The surface this binder covers on the DUF2442 domain-containing protein from Campylobacterales is built from short stretches of helix and the loops around them. Much of it is aromatic, with phenylalanines, tyrosines and a tryptophan, but it also takes in an acidic loop and the C-terminal tail. The binder is a helical miniprotein of 65 residues.

Target sequence: MMLSIIKAEYLDSYKLSIEFSDGRSGIVDLESMVKSFKPFHSLQNKNLFSKFEVDYTIRWSDELDIAPEYLYFKAFENDQNLKPLFDEWGYVA

Starting binder sequence: HPLLELLRRQRTLVAIRHTLYFVSGADPEGENGKLAREIYDKVKDLDLDDPEDREKFRKVMAEYN

Computed backbone of the complex, before any changes:
């Protein structure tokens, strides 16, 4: 089953509340992403960051979206029950 | 290969390159991290605003599908 985003809501700063297709919800902080990865640098402008669409993932433009698996990792990286999944993806916490 | 299956689901080159970037740094000694580093090094300097570089990016990814 493919992971996807069902709903997302801008909270503040670079934080989003996200509901995933598996029924889990979590808060994701994307500050490190927008500051460390050059293609996302424009999203440091919170007016742009907060104006996204939800499709199968969060999308800021036709050419600017992010993997839902990365969002899932950022939301639940401390959940030890999910470690086998993250190891499979290559997201080592 | 789990990394390649993950990348096939992603719809933009930016998302693919971000996944390669992140996995290569997070799991540098693992099989996924080593593969991510190999692919990332081929695409990290491409200008995704340039149609020719976007096509080159897609051709690199096709080598791994």
């Amino acid at each position: 089953m493919m992971l996807s985003i069902i709903k997302a809501e801008y909270l503040d700063s670079y934080k989003l509340s996200i509901e995933f297709s598996d029924g889990r919800s979590g808060i994701v902080d994307l500050e490190s992403m927008v500051k460390s990865f050059k293609p996302f640098h424009s999203l440091q402008n919170k007016n742009l960051f907060s104006k996204f669409e939800v499709d199968y993932t969060i999308r800021w433009s036709d050419e600017l979206d992010i993997a839902p698996e990365y969002l899932y990792f950022k939301a639940f990286e401390n959940d030890q029950n999910l470690k086998p999944l993250f190891d499979e993806w290559g997201y080592v916490a | 290969h789990p990394l390649l299956e993950l990348l096939r689901r992603q719809r933009t080159l930016v998302a693919i390159r971000h996944t390669l970037y992140f996995v290569s740094g997070a799991d540098p000694e693992g099989e996924n991290g080593k593969l991510a580093r190999e692919i990332y090094d081929k695409v990290k300097d491409l200008d995704l605003d340039d149609p020719e570089d976007r096509e080159k990016f897609r051709k690199v990814m096709a080598e791994y599908n």

All structures and binding effects here are model predictions, and experiments might show something different. Each variant makes one mutation in the working design, meaning the best binder so far, and is compared with it.

Leu6→Tyr changes a leucine in the binder's first helix that rests against the target's Glu69 and Trp89. Judged against the starting design, it confers diminished predicted binding, so Leu6 stays. The tyrosine touches and hydrogen-bonds to target Glu88 and Trp89 but leaves Glu69. Those bonds may not repay the cost of accommodating a polar hydroxyl here.

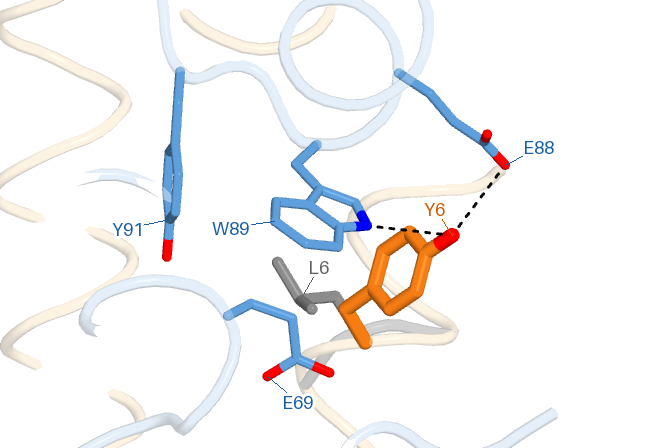
Leu6→Tyr, with the old side chain in gray, the new one in orange, and target residues Glu69, Glu88, Trp89 and Tyr91 in blue. In every panel, a dashed line is a polar contact in that particular model; the text goes by what most predictions agree on, which may be fewer bonds.

Arg11→Pro falls in the loop after that helix, where the arginine forms a salt bridge with target Asp55 and lies against Tyr56. For this variant, the modelled interface binds far worse, and the arginine is kept. Proline loses both contacts and only grazes target Thr57. It also restricts the backbone and removes an amide hydrogen, so a distorted loop may matter more than the missing charge.

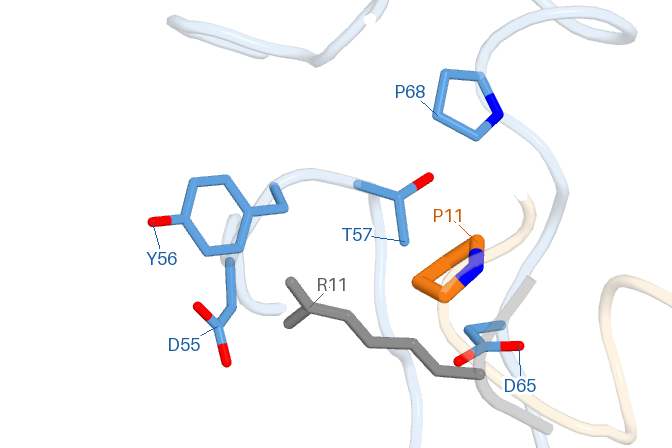
Arg11→Pro beside target Asp55, Tyr56 and Thr57.

Val14→Met, in the second helix, replaces a valine nestled against the target's Pro39, Phe40 and Leu64. The mutation has a roughly neutral influence on predicted binding and is not adopted. Methionine reaches target Phe37 and gives up Leu64. Among other shifts, binder Gln10 gains a hydrogen bond to target Glu69 while binder Arg11 loses its salt bridge, so gains and losses plausibly cancel.

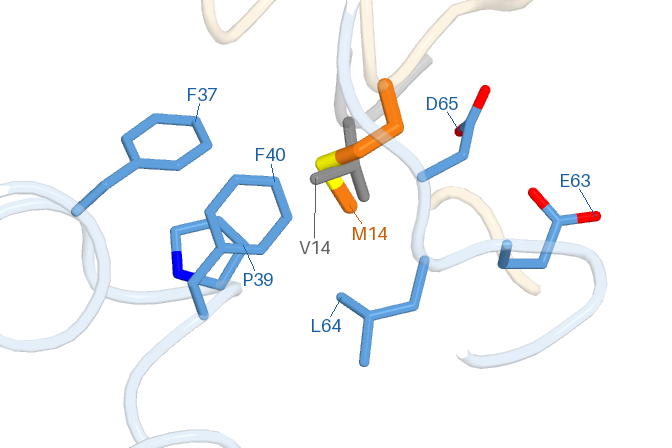
Val14→Met among target Phe37, Pro39, Phe40 and Leu64.

Asp27→Asn alters the loop after the second helix, where the aspartate touches Val92 in the target's tail. The result is a tighter predicted binder, and it becomes the working design. Asparagine keeps that contact and adds the target's last residue, Ala93. Since the two side chains are nearly the same shape, the likely benefit is the removal of a negative charge beside nonpolar residues and the end of the target chain.

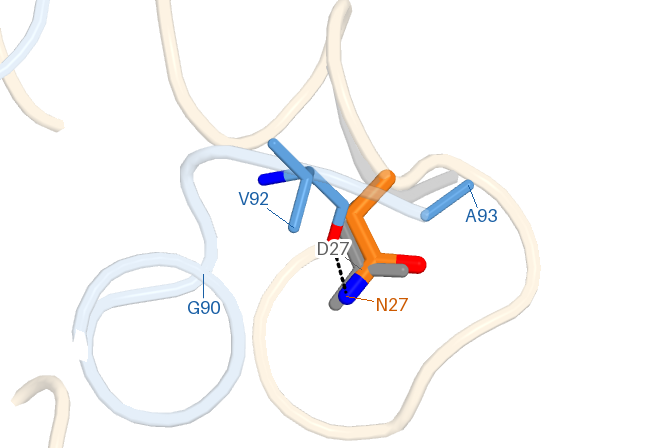
Asp27→Asn next to target Gly90, Val92 and Ala93.

Arg17→Met replaces a second-helix arginine that lies against target Phe37. Under this mutation, computed binding is better, and Met17 is carried forward with Asn27. Methionine meets the same ring, while binder Asn27 trades target Ala93 for Gly90 and binder Ala15 loses touch with target Asp65. An uncharged, greasy side chain is probably a more suitable partner for the phenylalanine.

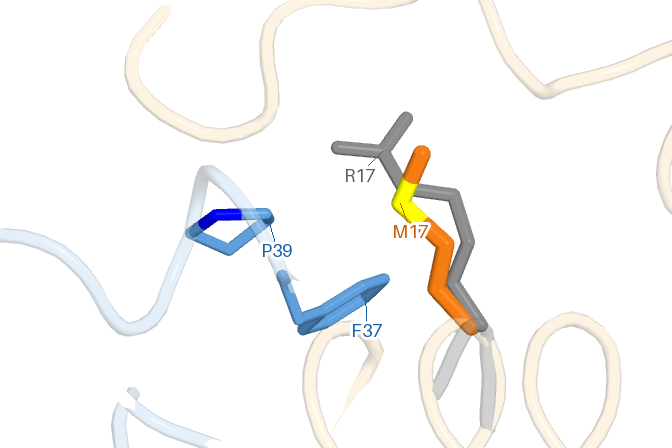
Arg17→Met with target Phe37 and Pro39.

Thr12→Ser removes a methyl group from a binder loop residue that contacts target Glu63 and Asp65 and hydrogen-bonds to the latter. The design ends up binding worse in the prediction, so threonine remains. Serine preserves the hydrogen bond but not the packing, and binder Val14 comes away from target Pro39 and Leu64. The methyl seems to help seat both the loop and the start of the next helix.

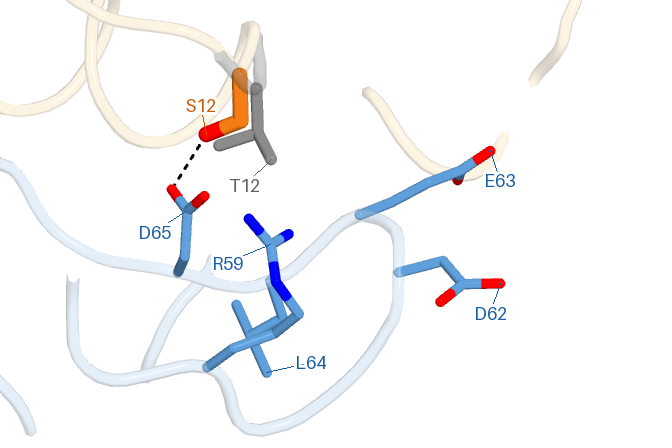
Thr12→Ser alongside target Glu63, Leu64 and Asp65.

Pro2→Ile sits at the start of the binder's first helix, where the proline now makes only glancing contact with target Glu88. Compared with the working design, it confers improved predicted binding, and Ile2 joins Met17 and Asn27. Isoleucine settles properly against Glu88, although binder Leu6 loses a contact with target Tyr91 and binder Asn27 its packing against target Val92. Fuller coverage of the glutamate may explain the gain, as may freeing the backbone from proline.

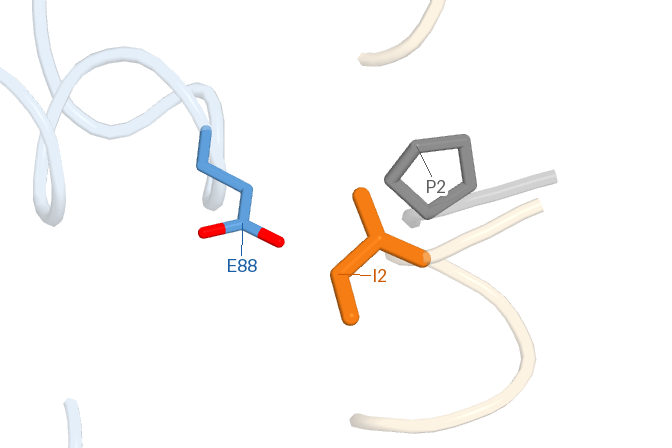
Pro2→Ile beside target Glu88.

Met17→Ile puts a branched side chain where the binder's methionine leans on target Phe37. For this variant, the interface is expected to bind about the same, and Met17 stays. Isoleucine contacts the same ring, which suggests that nonpolar character matters more here than exact shape.

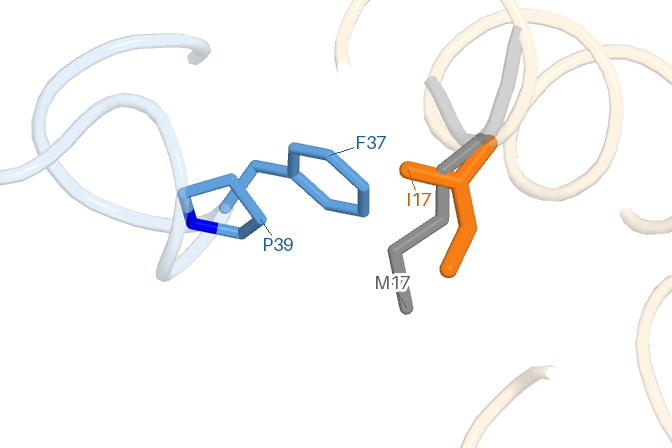
Met17→Ile near target Phe37 and Pro39.

Arg11→Asn returns to the binder arginine that pairs with target Asp55 and rests on Tyr56. Its influence on modelled binding is essentially neutral, and the working design keeps Arg11. Asparagine holds on to Tyr56 without the salt bridge. That bridge therefore looks dispensable, and the large penalty for proline more likely comes from its backbone constraints or from losing the tyrosine contact.

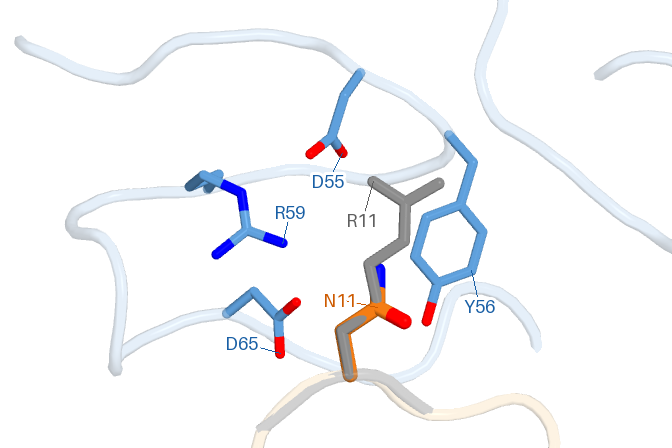
Arg11→Asn with target Asp55, Tyr56, Arg59 and Asp65.

Ile2→Val shortens the binder side chain that covers target Glu88. The resulting binder is predicted to be about as tight as the working design, which retains Ile2. Valine still meets Glu88 and also touches target Trp89, so a smaller branched hydrophobe appears able to do the same job.

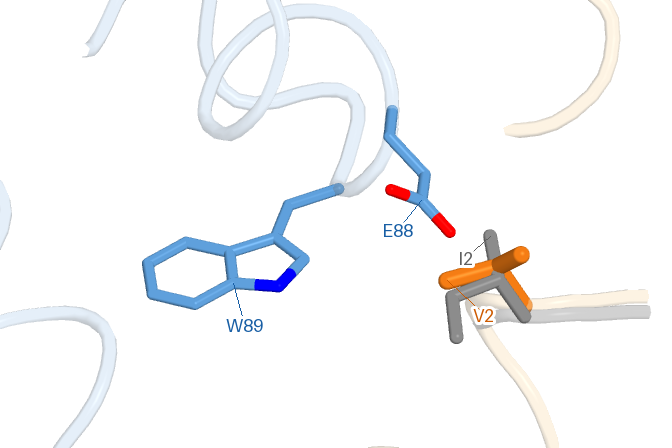
Ile2→Val next to target Glu88 and Trp89.

Val14→Arg brings a positive charge to the place where the binder's valine meets target Pro39, Phe40 and Leu64. Under this mutation, predicted binding is largely unaffected, and valine stays. Arginine lies along Pro39 and Leu64, hydrogen-bonds to the target backbone at Pro39 and Glu63, and forms a salt bridge with Glu63. These additions may be offset by the lost Phe40 contact and the cost of ordering and desolvating a long, charged side chain.

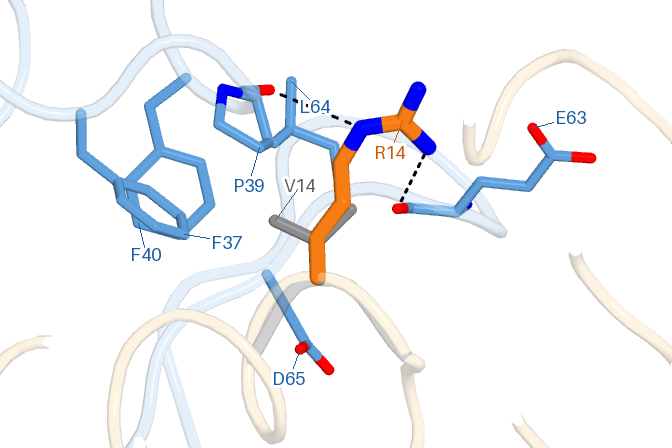
Val14→Arg among target Pro39, Phe40, Glu63 and Leu64.

Val14→Ile adds a carbon to the same valine, against target Pro39, Phe40 and Leu64. In the model, the design ends up binding about as well as before, and the mutation is set aside. Isoleucine has exactly the same partners, so the extra carbon apparently fits without finding anything new to hold.

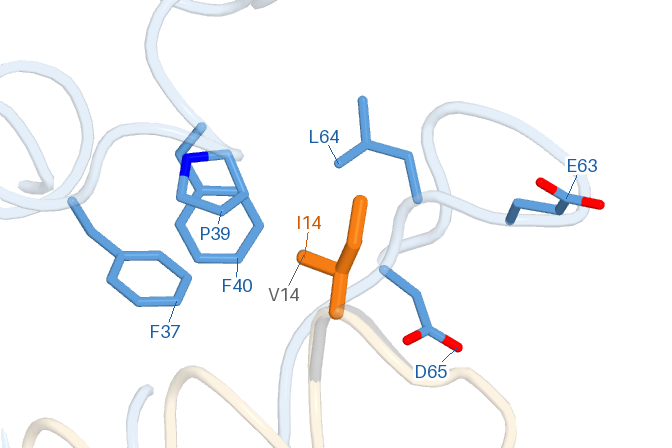
Val14→Ile with target Pro39, Phe40 and Leu64.

Val14→Lys puts a flexible, charged chain in place of the valine on the target's Pro39, Phe40 and Leu64 patch. Judged against the working design, it confers no appreciable change in predicted binding, and Val14 remains. Lysine keeps only the Pro39 contact. Since shedding the others costs so little, this position probably contributes little that depends on a particular side chain.

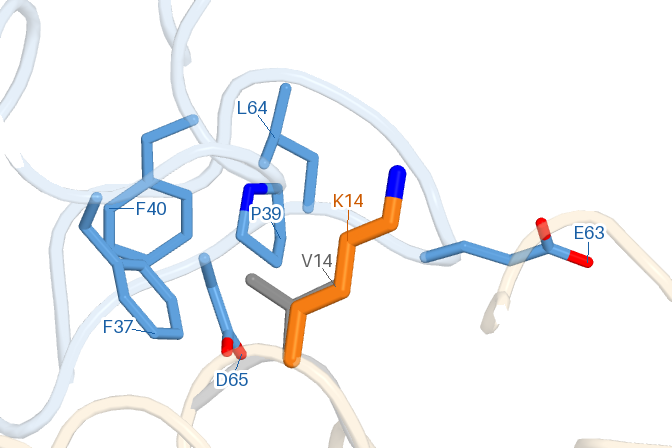
Val14→Lys near target Pro39, Phe40, Glu63 and Leu64.

Met17→Leu offers another aliphatic residue where the binder's methionine touches target Phe37. For this variant, the computed interface binds much the same, so methionine is retained. Leucine also sits against Phe37, while neighboring binder His18 loses its contact with target Met33. With methionine, isoleucine and leucine all comparable, the earlier gain is best read as the effect of replacing arginine with a hydrophobe.

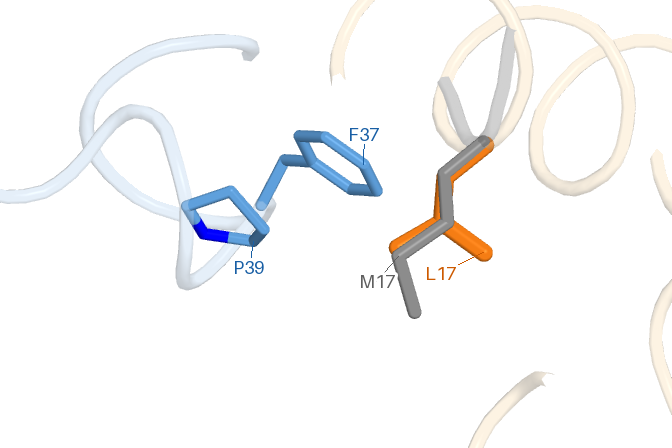
Met17→Leu beside target Phe37 and Pro39.

Leu6→Phe introduces a ring where the first-helix leucine contacts target Glu69 and Trp89. It has little influence either way on predicted binding, and Leu6 stays. Phenylalanine keeps both partners and adds target Tyr91; binder Ile2 also reaches Trp89, while binder Val23 loses target Gly90. An aromatic ring evidently fits, which points to the hydroxyl as the likely problem with tyrosine.

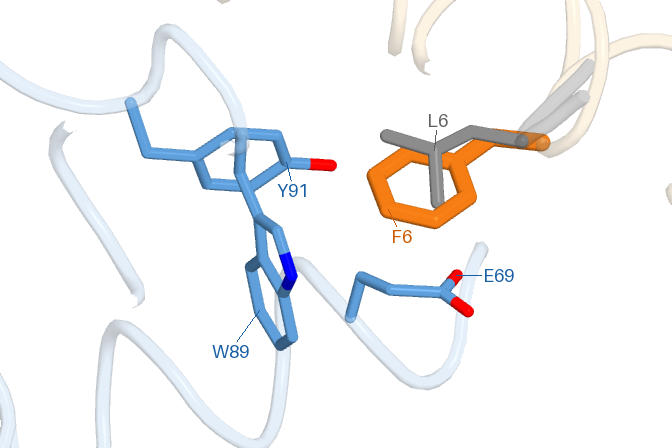
Leu6→Phe among target Glu69, Trp89 and Tyr91.

Thr19→Tyr enlarges a second-helix residue that only brushes the target's Ala67 and Tyr91. The result is a far looser predicted binder than the working design, and it is dropped. Tyrosine lies against Tyr91 and hydrogen-bonds to the backbone of target Trp89, but binder Ala26 loses both its Tyr91 contact and its main-chain hydrogen bond with target Ala93. Binder Arg11 also ends up near the like-charged target Arg59. The ring probably needs more room than there is and shifts the binder on its site.

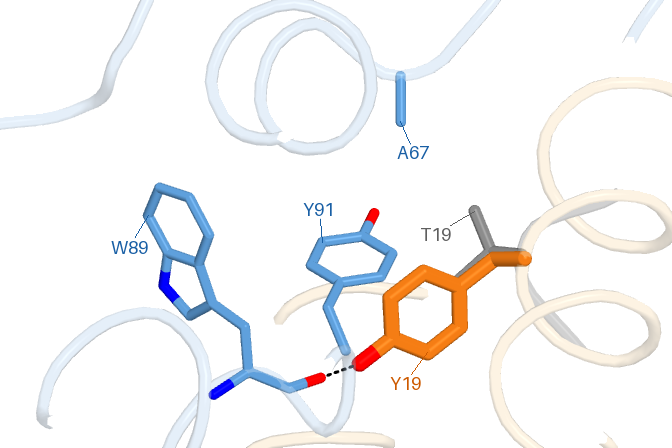
Thr19→Tyr with target Ala67, Trp89 and Tyr91.

Ala15→Ser adds a hydroxyl to a small second-helix residue facing target Ile66. Under this mutation, modelled binding is about unchanged, and alanine is kept. Serine maintains the Ile66 contact and both touches and hydrogen-bonds to target Asp65. The new bond may simply replace ones that these groups would otherwise make with water.

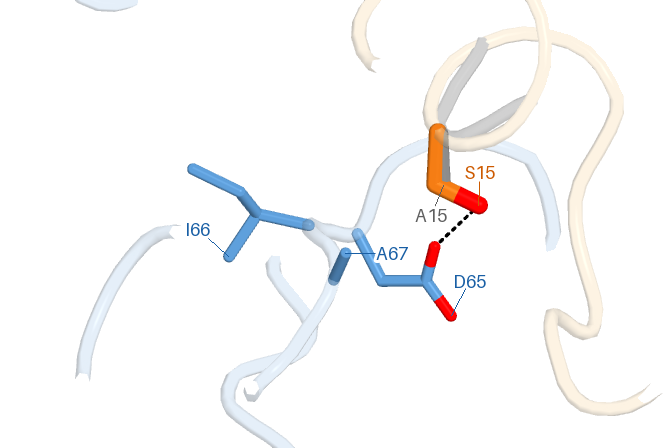
Ala15→Ser alongside target Asp65, Ile66 and Ala67.

Gln10→Leu swaps out a binder loop glutamine that rests on target Ala67. The design is predicted to end up binding about as well as before, so Gln10 stays. Leucine contacts the same alanine, suggesting that this modest contact depends little on whether the side chain has a polar tip.

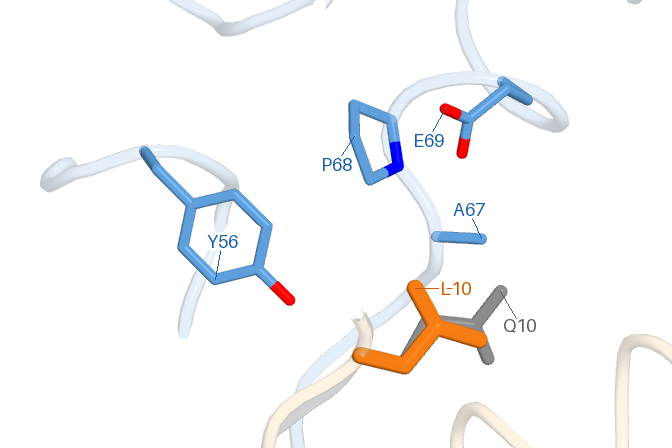
Gln10→Leu near target Tyr56, Ala67, Pro68 and Glu69.

Arg9→Lys changes the end of the first helix, where the binder's arginine makes a salt bridge with target Glu69 and a backbone hydrogen bond to Tyr56. Against the working design, it confers no real change in computed binding, and Arg9 remains. Lysine loses both interactions and lies against target Met2 instead. The contacts alone do not explain why that exchange is tolerated.

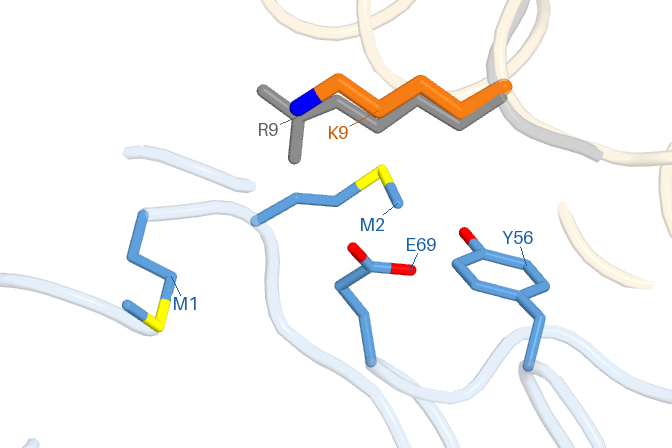
Arg9→Lys with target Met1, Met2, Tyr56 and Glu69.

The best design overall carries Pro2→Ile, Arg17→Met and Asp27→Asn. It is predicted to bind far better than the starting design, and its interface is modelled with confidence.

Final binder sequence: HILLELLRRQRTLVAIMHTLYFVSGANPEGENGKLAREIYDKVKDLDLDDPEDREKFRKVMAEYN

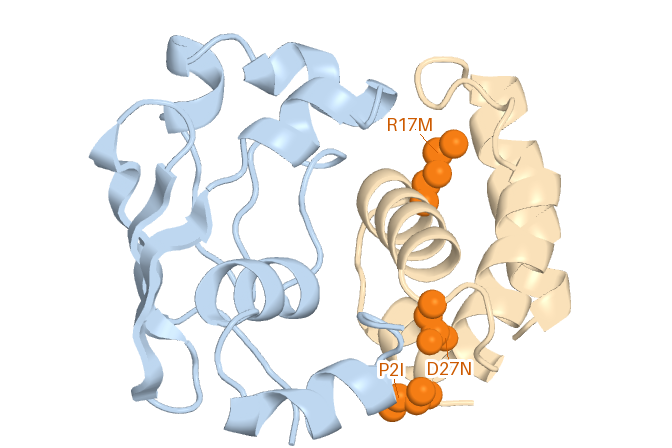
The final complex, with the target in pale blue, the binder in pale orange, and the changed side chains Ile2, Met17 and Asn27 as orange spheres.

The predictions favor a binder that lays its second helix across the target's aromatic surface. Binder His18 meets target Met33, Phe37, Phe40 and Tyr70; binder Tyr21 meets Phe37; binder Phe22 meets Tyr70, Phe73 and Tyr91; and binder Val23 meets Gly90 and Tyr91. None of these binder residues is mutated here, so their importance is inferred from the structure. On the same helix, position 17 does better against target Phe37 with a hydrophobe than with arginine, and methionine, isoleucine and leucine all serve.

Around that core, the models favor isoleucine or valine at binder position 2 against target Glu88, leucine or phenylalanine at 6 against target Glu69 and Trp89, and threonine at 12, which both fits against the acidic loop and hydrogen-bonds to it. At 27 they prefer neutral asparagine, which in the final design touches target Gly90 and hydrogen-bonds to the backbone of Val92, next to the main-chain bond between binder Ala26 and target Ala93. Binder position 14 accepts aliphatic and basic residues alike, and positions 9, 10, 11 and 15 tolerate lysine, leucine, asparagine and serine, respectively.

What the predictions most disfavor in the binder is proline at 11 and the bulky tyrosine at 19, followed by tyrosine at 6 and serine at 12. Adding a hydrogen bond or salt bridge is no guarantee of better predicted binding on this surface. The gains appear to come from taking charge away from nonpolar contacts and filling out a marginal one, while leaving the binder seated as it was.